A minibinder for an S1 domain protein, one mutant at a time

The target is an S1 RNA-binding domain-containing transcription accessory protein from Lactobacillales, possibly just one domain of it. The binder has 81 residues and four helices. All structures and binding effects here are predicted by computation; none has been measured.

Target sequence: MNIGFETLKDIINALIQPGRDMRDSMSGPLLRKDVLSMEDLQAGMEIKGTVRNVLDFGAFVDIGVKQDGLVHISKLSPKFVKKPNDIVSVGEIVTVWIEQVDLQKGRISLTMIDPGESK

Starting binder: MITEDDLIDLAFLLQNAASHGDFSEKTVKEVEALIKRKTRNGYPELKKFLGSDPVEMLRSMAKNKTPVLNALYKEFKKLNQ

Co-folded model of the target and the binder:
Amino acid sequence: MNIGFETLKDIINALIQPGRDMRDSMSGPLLRKDVLSMEDLQAGMEIKGTVRNVLDFGAFVDIGVKQDGLVHISKLSPKFVKKPNDIVSVGEIVTVWIEQVDLQKGRISLTMIDPGESK
Amino acid sequence: MITEDDLIDLAFLLQNAASHGDFSEKTVKEVEALIKRKTRNGYPELKKFLGSDPVEMLRSMAKNKTPVLNALYKEFKKLNQ
């Protein structure tokens, strides 16, 4: 059995609740003339982006390409982060750096920890 | 058993559906396959709530992506602690 009964129950309960309207996320103005493609992204690039969703394990950030990038909870701050929503909020403009781009899976891994930081 | 990689895969698929309108047949098939694989013995029960239409399945999961993904993350944490 791959999923515990409590987790399956939680998933089912989430699915039978009245859902949030997705129009705010889908209607976002992403039609920019010089928008970067995923193919233009390189590890270490510094980009300003908009937080679109905050999960218990990270935050999705819109960086101006057709795919949102994920900042994993371990990459939100050099200090330990208990709740991602303590660090970032939906709608917030944040500075991120490209950690990894997987064109095959359509994943963009981001960090909010400056990879060039030196002290 | 759910892995962090599977959780992240599903997270990107649902986020892109919700934020960028990716309800393509390819995305629908990938989500369906992932959910079926990860819920195996629980899939018939879950399917009662998702229905038989894969597009409506994706629509439902994307509409509720945050609680669905957080529930899966809770299971992942339990297995790794």

The binder's first helix lies across the target's Phe57, Phe60 and Leu70, with acidic side chains reaching the target's Lys105 and Arg107 and polar ones reaching its Asp68. The fourth helix touches the target's Leu55 to Phe57 and, together with the third, its N-terminal helices. Each mutant is made from, and compared with, the best design so far, called the incumbent.

1. The binder's Phe23 sits in a loop and has no steady contact with the target. What does p.Phe23Val do? Result: The mutant ranks far lower. Valine makes no steady contact either, but the binder shifts, losing interactions with the target's Asp10, Ile16 and Asp68. The ring may support the binder's own fold, though the contacts do not establish this.

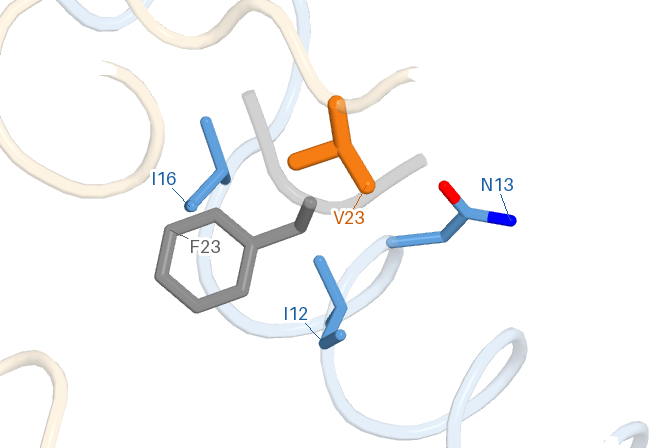
The p.Phe23Val site with target Ile12, Asn13 and Ile16, showing the old side chain in gray, the new one in orange and target residues in blue. Throughout, dashed lines are the polar contacts of just the one model drawn; the text follows the consensus of the predictions, so the two can differ.

2. The binder's Leu69, in helix 4, rests against the target's Leu55 and Phe57. How does its isomer fare in p.Leu69Ile? Result: It ranks lower. Isoleucine keeps the same partners, yet contacts with the target's Asp10, Leu15 and Ile16 disappear elsewhere. Branching closer to the backbone may alter how the helix sits.

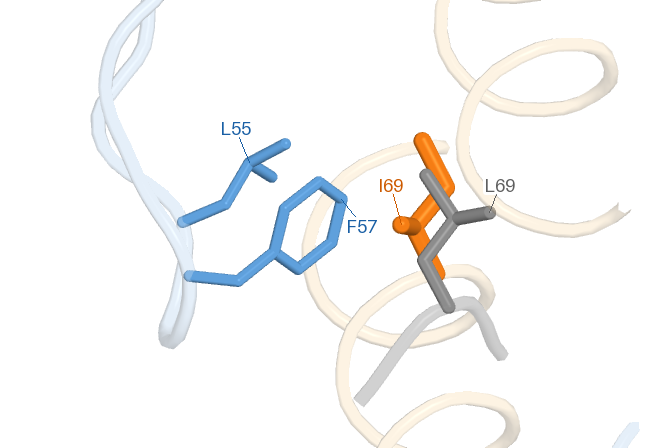
The p.Leu69Ile site with target Leu55 and Phe57.

3. The binder's Ile2, in a loop, only grazes the target's Asn2, while its Leu69 lies on the target's Leu55 and Phe57. What follows from p.Ile2Leu + p.Leu69Lys? Result: The pair ranks far lower, and no reliable binding arrangement emerges. A charge on that hydrophobic patch is a plausible cause, but neither mutation is tested alone.

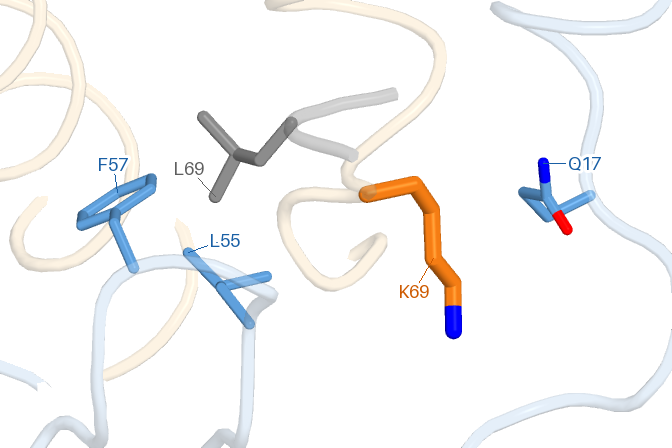
The p.Leu69Lys site with target Gln17, Leu55 and Phe57.

4. The binder's Ser60, in helix 4, just brushes the target's Leu15. Does p.Ser60Val make a difference? Result: The ranking is about the same, and the incumbent stays. Valine also hardly reaches that leucine, so its extra hydrophobic surface probably goes unused. Elsewhere, the binder's Lys38 picks up contact with the target's Met1.

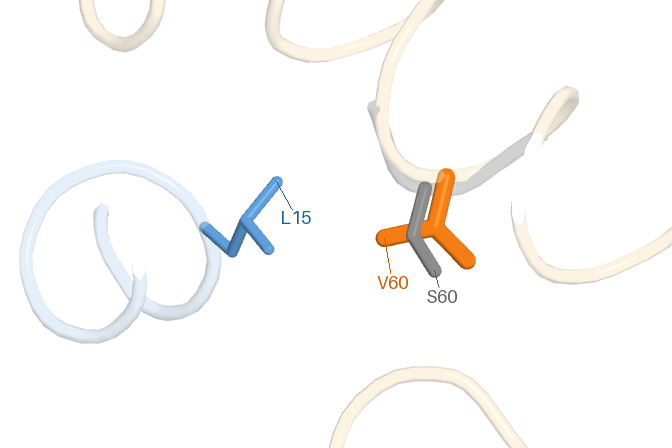
The p.Ser60Val site with target Leu15.

5. The binder's Leu72, also in helix 4, leans on the target's Ile11. What happens with p.Leu72Ile? Result: This mutant is roughly level with the incumbent and is not kept. Isoleucine holds the same contact, while the binder gains one with the target's Ile3 and loses polar links to its Gly4 and Asp10. This spot seems less particular about shape than position 69.

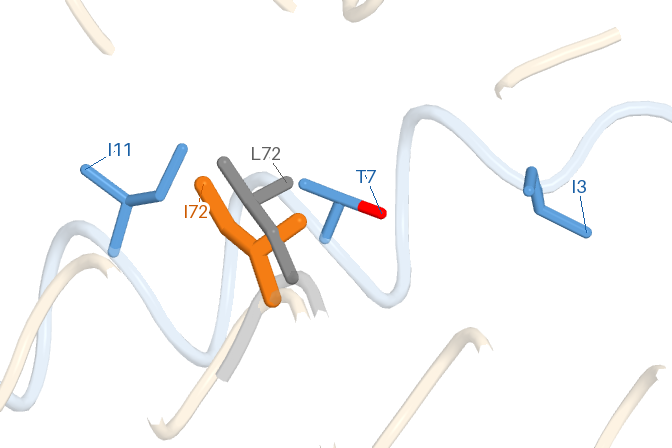
The p.Leu72Ile site with target Ile3, Thr7 and Ile11.

6. The binder's Thr66, in helix 4, hydrogen-bonds to the target's Asn53 and touches its Leu55. Where does p.Thr66Val, which trades the hydroxyl for a methyl, land? Result: It lands about even and is set aside. The hydrogen bond goes, but the packing remains. A hydrogen bond can be worth little overall when water offers an alternative partner, which may be the case here.

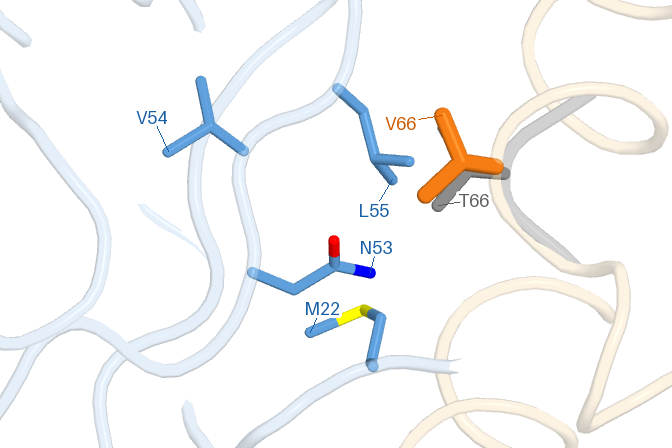
The p.Thr66Val site with target Asn53, Val54 and Leu55.

7. In helix 1, the binder's Gln15 hydrogen-bonds to the target's Asn53 and Asp68 and lies against its Phe60. The binder's Leu72 covers the target's Ile11. How does p.Gln15His + p.Leu72Gln compare? Result: It ranks far lower, with no trustworthy placement on the target. A rigid ring may fit poorly at 15, or a polar amide may be unsuited to 72; the pair cannot separate these possibilities.

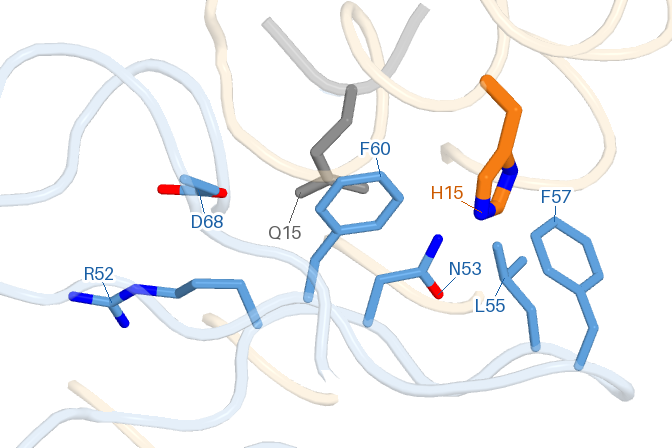
The p.Gln15His site with target Asn53, Phe60 and Asp68.

8. The binder's Ala11, in helix 1, meets the target's Phe57 and Phe60. What is the effect of p.Ala11Glu? Result: The mutant falls far below the incumbent. Glutamate reaches the target's Asn53 and still touches Phe60, but the binder moves. Its Phe12 leaves the target's Phe60 and Leu70, and its Asp9 loses the salt bridge to the target's Lys105. The space probably cannot take a longer, charged side chain.

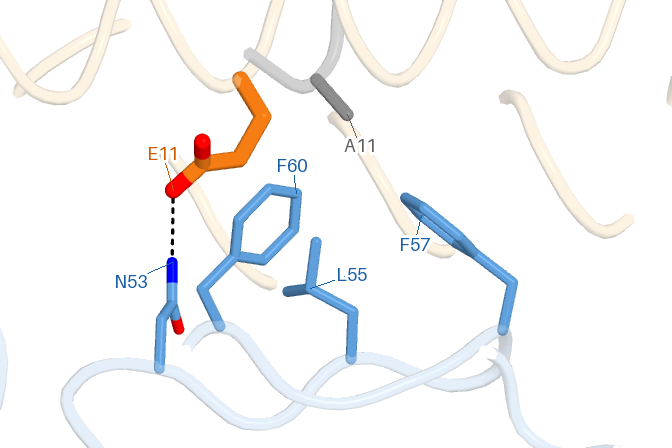
The p.Ala11Glu site with target Asn53, Phe57 and Phe60.

9. Back at the binder's Leu69, against the target's Leu55 and Phe57, how does the aromatic p.Leu69Phe do? Result: It ranks far lower. The ring touches the target's Leu55 but not Phe57, which also loses the binder's Leu7, and packing on the target's Leu15 and Ile16 goes too. Taken with the isoleucine mutant, this suggests that leucine's shape matters beyond its hydrophobicity.

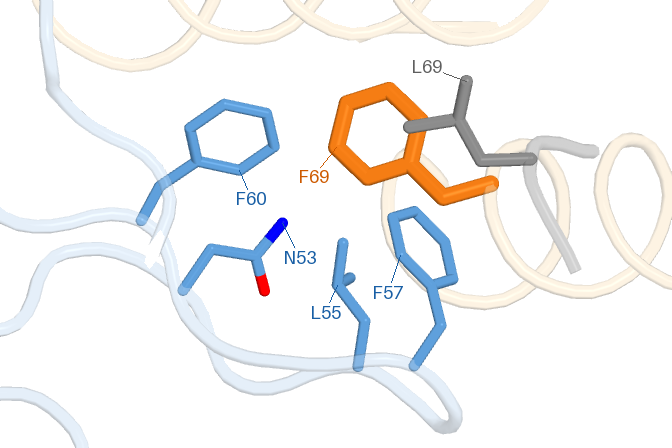
The p.Leu69Phe site with target Leu55, Phe57 and Phe60.

10. The binder's Asn64, in helix 4, touches the target's Ala14. What comes of p.Asn64Phe? Result: The ranking hardly moves, so asparagine stays. Phenylalanine lies against the target's Leu15 and Pro18 instead, apparently exchanging one packing arrangement for another of similar worth.

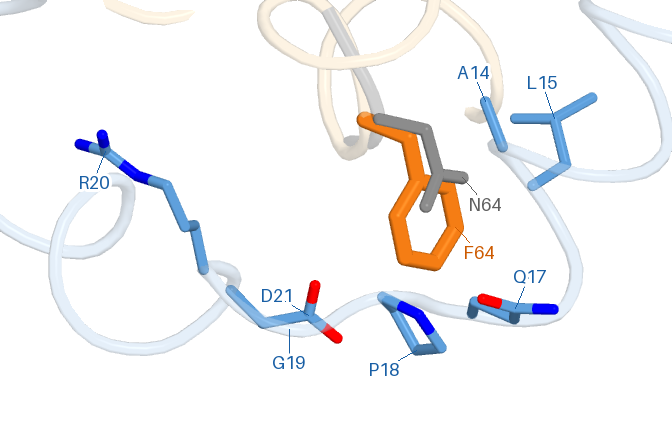
The p.Asn64Phe site with target Ala14, Leu15 and Pro18.

11. The binder's Gln15 links the target's Asn53, Phe60 and Asp68, and its Arg37, in helix 2, has a hydrogen bond involving backbone with the target's Asn2. What about p.Gln15Glu + p.Arg37Thr? Result: The pair ranks about the same and is not adopted. Glutamate keeps the target's Asn53 and Phe60 but now puts a like charge beside its Asp68, without the hydrogen bond. Threonine has no steady partner. The contacts do not explain why these losses cost so little.

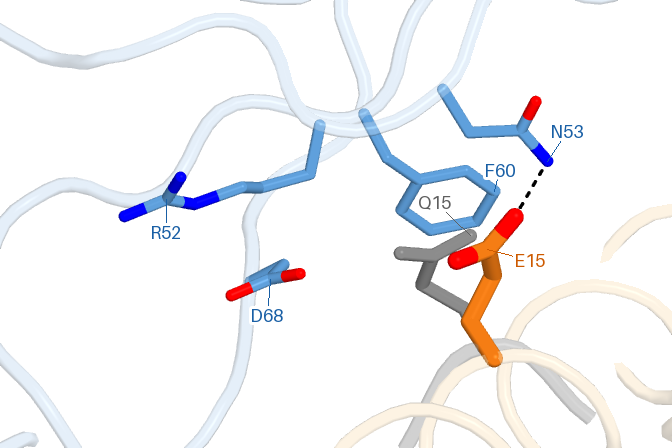
The p.Gln15Glu site with target Asn53, Phe60 and Asp68.

12. The binder's Ala11 presents a single methyl to the target's Phe57 and Phe60. How does the hydrophobic p.Ala11Val fare? Result: It ranks far lower, and its position on the target cannot be predicted with confidence. Since uncharged valine and charged glutamate both do badly, lack of room is the likeliest shared explanation.

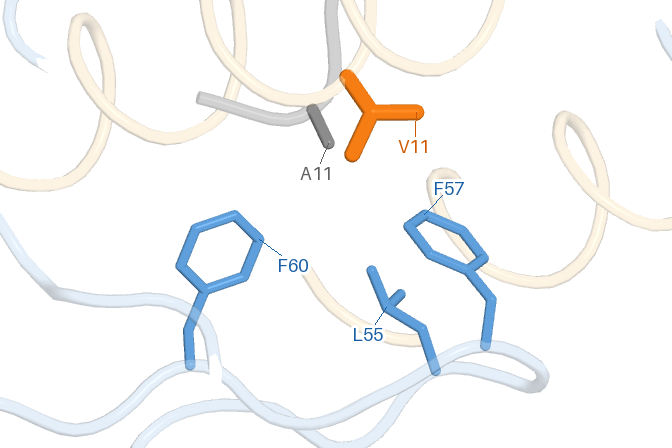
The p.Ala11Val site with target Leu55, Phe57 and Phe60.

13. The binder's Phe12, in helix 1, spans the target's Phe60, Leu70 and Arg107, and its Ala71, in helix 4, touches the target's Asp10. What does p.Phe12Val + p.Ala71Asp bring? Result: The mutant ranks far lower. Valine reaches only the target's Phe60, aspartate has no steady contact, and the binder shifts, losing packing on the target's Leu15 and Ile16. Reduced hydrophobic cover and repulsion from the target's Asp10 could each contribute.

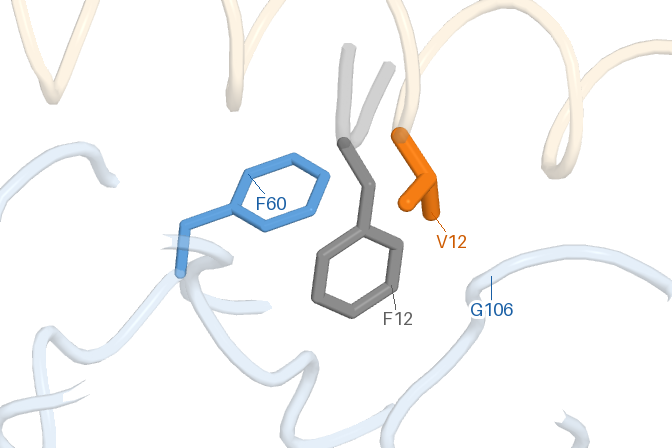
The p.Phe12Val site with target Phe60 and Gly106.

14. The binder's Leu7, in helix 1, sits against the target's Phe57. What happens when p.Leu7Phe puts a ring there? Result: The design ranks lower. That contact survives, but the binder is displaced and helix 3 loses its hold on the target's Ile12, Leu15 and Ile16. Accommodating the extra bulk seems to cost packing elsewhere.

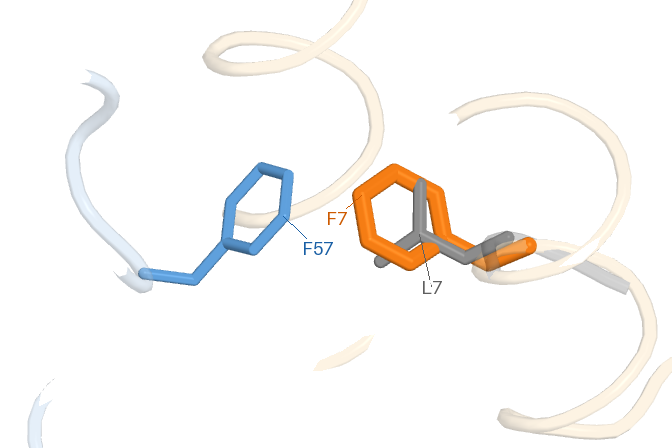
The p.Leu7Phe site with target Phe57.

15. The binder's His20, in helix 1, touches the target's Lys66 and hydrogen-bonds to its Asp68. The binder's Lys65, in helix 4, scarcely meets the target's Asn53. How does p.His20Ser + p.Lys65Ser turn out? Result: It ranks lower. Ser20 has no steady partner, Ser65 remains marginal, and contacts with the target's Asp10 and Ile16 vanish. Serine may be too short at 20, although the other mutation could share the blame.

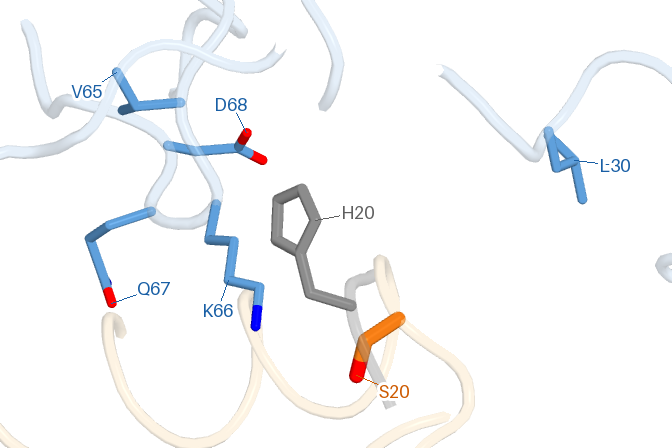
The p.His20Ser site with target Lys66, Gln67 and Asp68.

16. The binder's Ser19 and His20, in helix 1, both hydrogen-bond to the target's Asp68, and His20 also touches its Lys66. What does p.Ser19Arg + p.His20Tyr do? Result: The pair ranks higher and becomes the incumbent. Arginine forms salt bridges with the target's Asp62 and Asp68 and packs against its Asp24 and Arg52, despite the latter's like charge. Tyrosine keeps the bond to the target's Asp68, adds one to its Val65 backbone and lies along Lys66 to Asp68. Binder residues 63 to 65 also gain hydrogen bonds to the target's Arg20 and Asp21. Longer reach into this acidic area probably helps, but neither mutation can be credited alone.

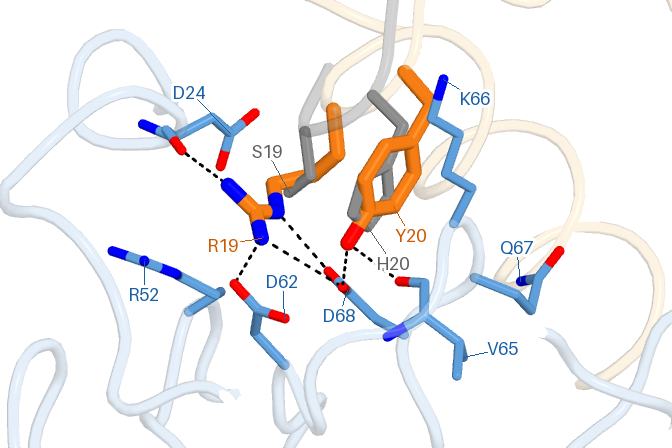
The p.Ser19Arg + p.His20Tyr sites with target Arg52, Asp62, Val65 and Asp68.

17. In the new incumbent, the binder's loop residue Ile2 has no steady target contact. Does p.Ile2Pro matter? Result: It ranks higher and is carried forward with Arg19 and Tyr20. Proline has no steady contact either, so the interface offers no explanation. Its restricted backbone might steady the approach to helix 1.

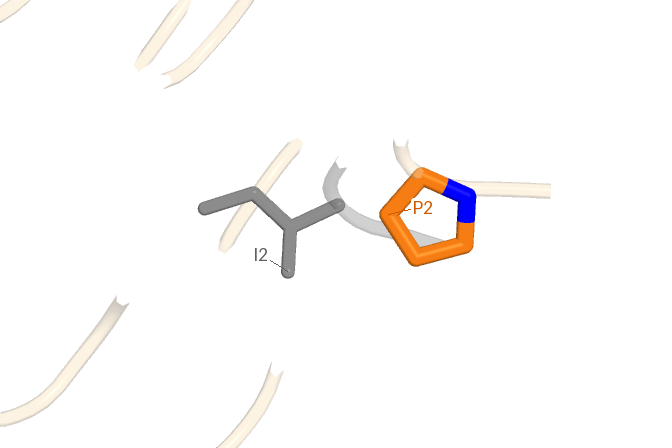
The p.Ile2Pro site, with no target residue near enough to draw.

18. The binder's Thr27, in helix 2, likewise has no steady partner on the target. What is the outcome of p.Thr27Lys? Result: This mutant ranks far lower and is dropped. Lysine gains no partner, while helix 4 loses packing on the target's Leu15, Gly19 and Asp21. The effect is presumably indirect, perhaps through the binder's fold.

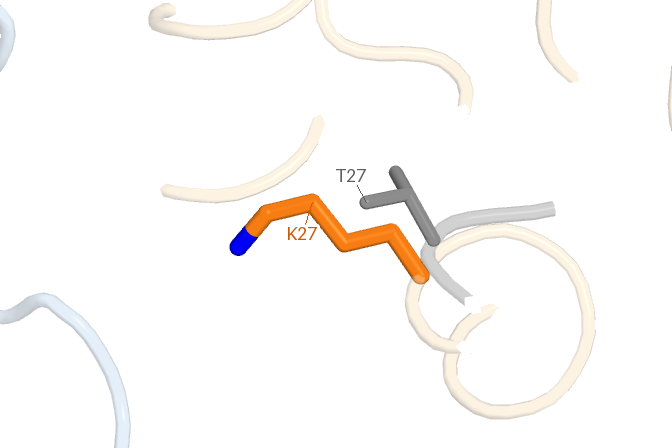
The p.Thr27Lys site, with no target residue near enough to draw.

The best design overall is mutant 17, carrying p.Ile2Pro + p.Ser19Arg + p.His20Tyr. It ranks far higher than the start, and its interface is predicted with confidence.

Final binder: MPTEDDLIDLAFLLQNAARYGDFSEKTVKEVEALIKRKTRNGYPELKKFLGSDPVEMLRSMAKNKTPVLNALYKEFKKLNQ

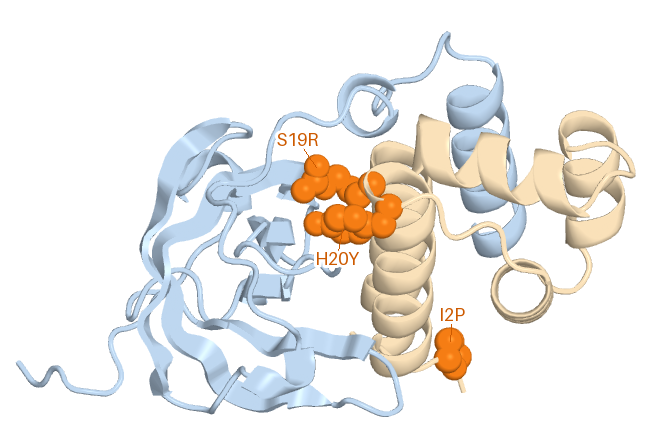
The final complex, with the target pale blue, the binder pale orange and side chains that differ from the start as orange spheres.

The predictions favor a close hydrophobic fit over the target's Leu55, Phe57, Phe60 and Leu70: tiny alanine at binder position 11, leucines at 7 and 69, and probably a large ring at 12. Enlarging 7, 11 or 69 ranks lower, as does changing the branching at 69. Around that core, they favor binder Arg19 and Tyr20 together, facing the target's Asp62, Asp68 and the loop between them.

The final model also pairs the binder's Asp9 with the target's Lys105 and Arg107, and sets the binder's Phe49 and Leu50 against the target's Ile12, Leu15 and Ile16. These positions go untested, but that packing is lost in many lower-ranked mutants. Binder positions 60, 64, 66 and 72 each tolerate a hydrophobic replacement without predicted gain. Away from the interface, the predictions favor proline at binder position 2 and disfavor valine at 23 and lysine at 27, so a residue that does not touch this target should not be assumed free to change.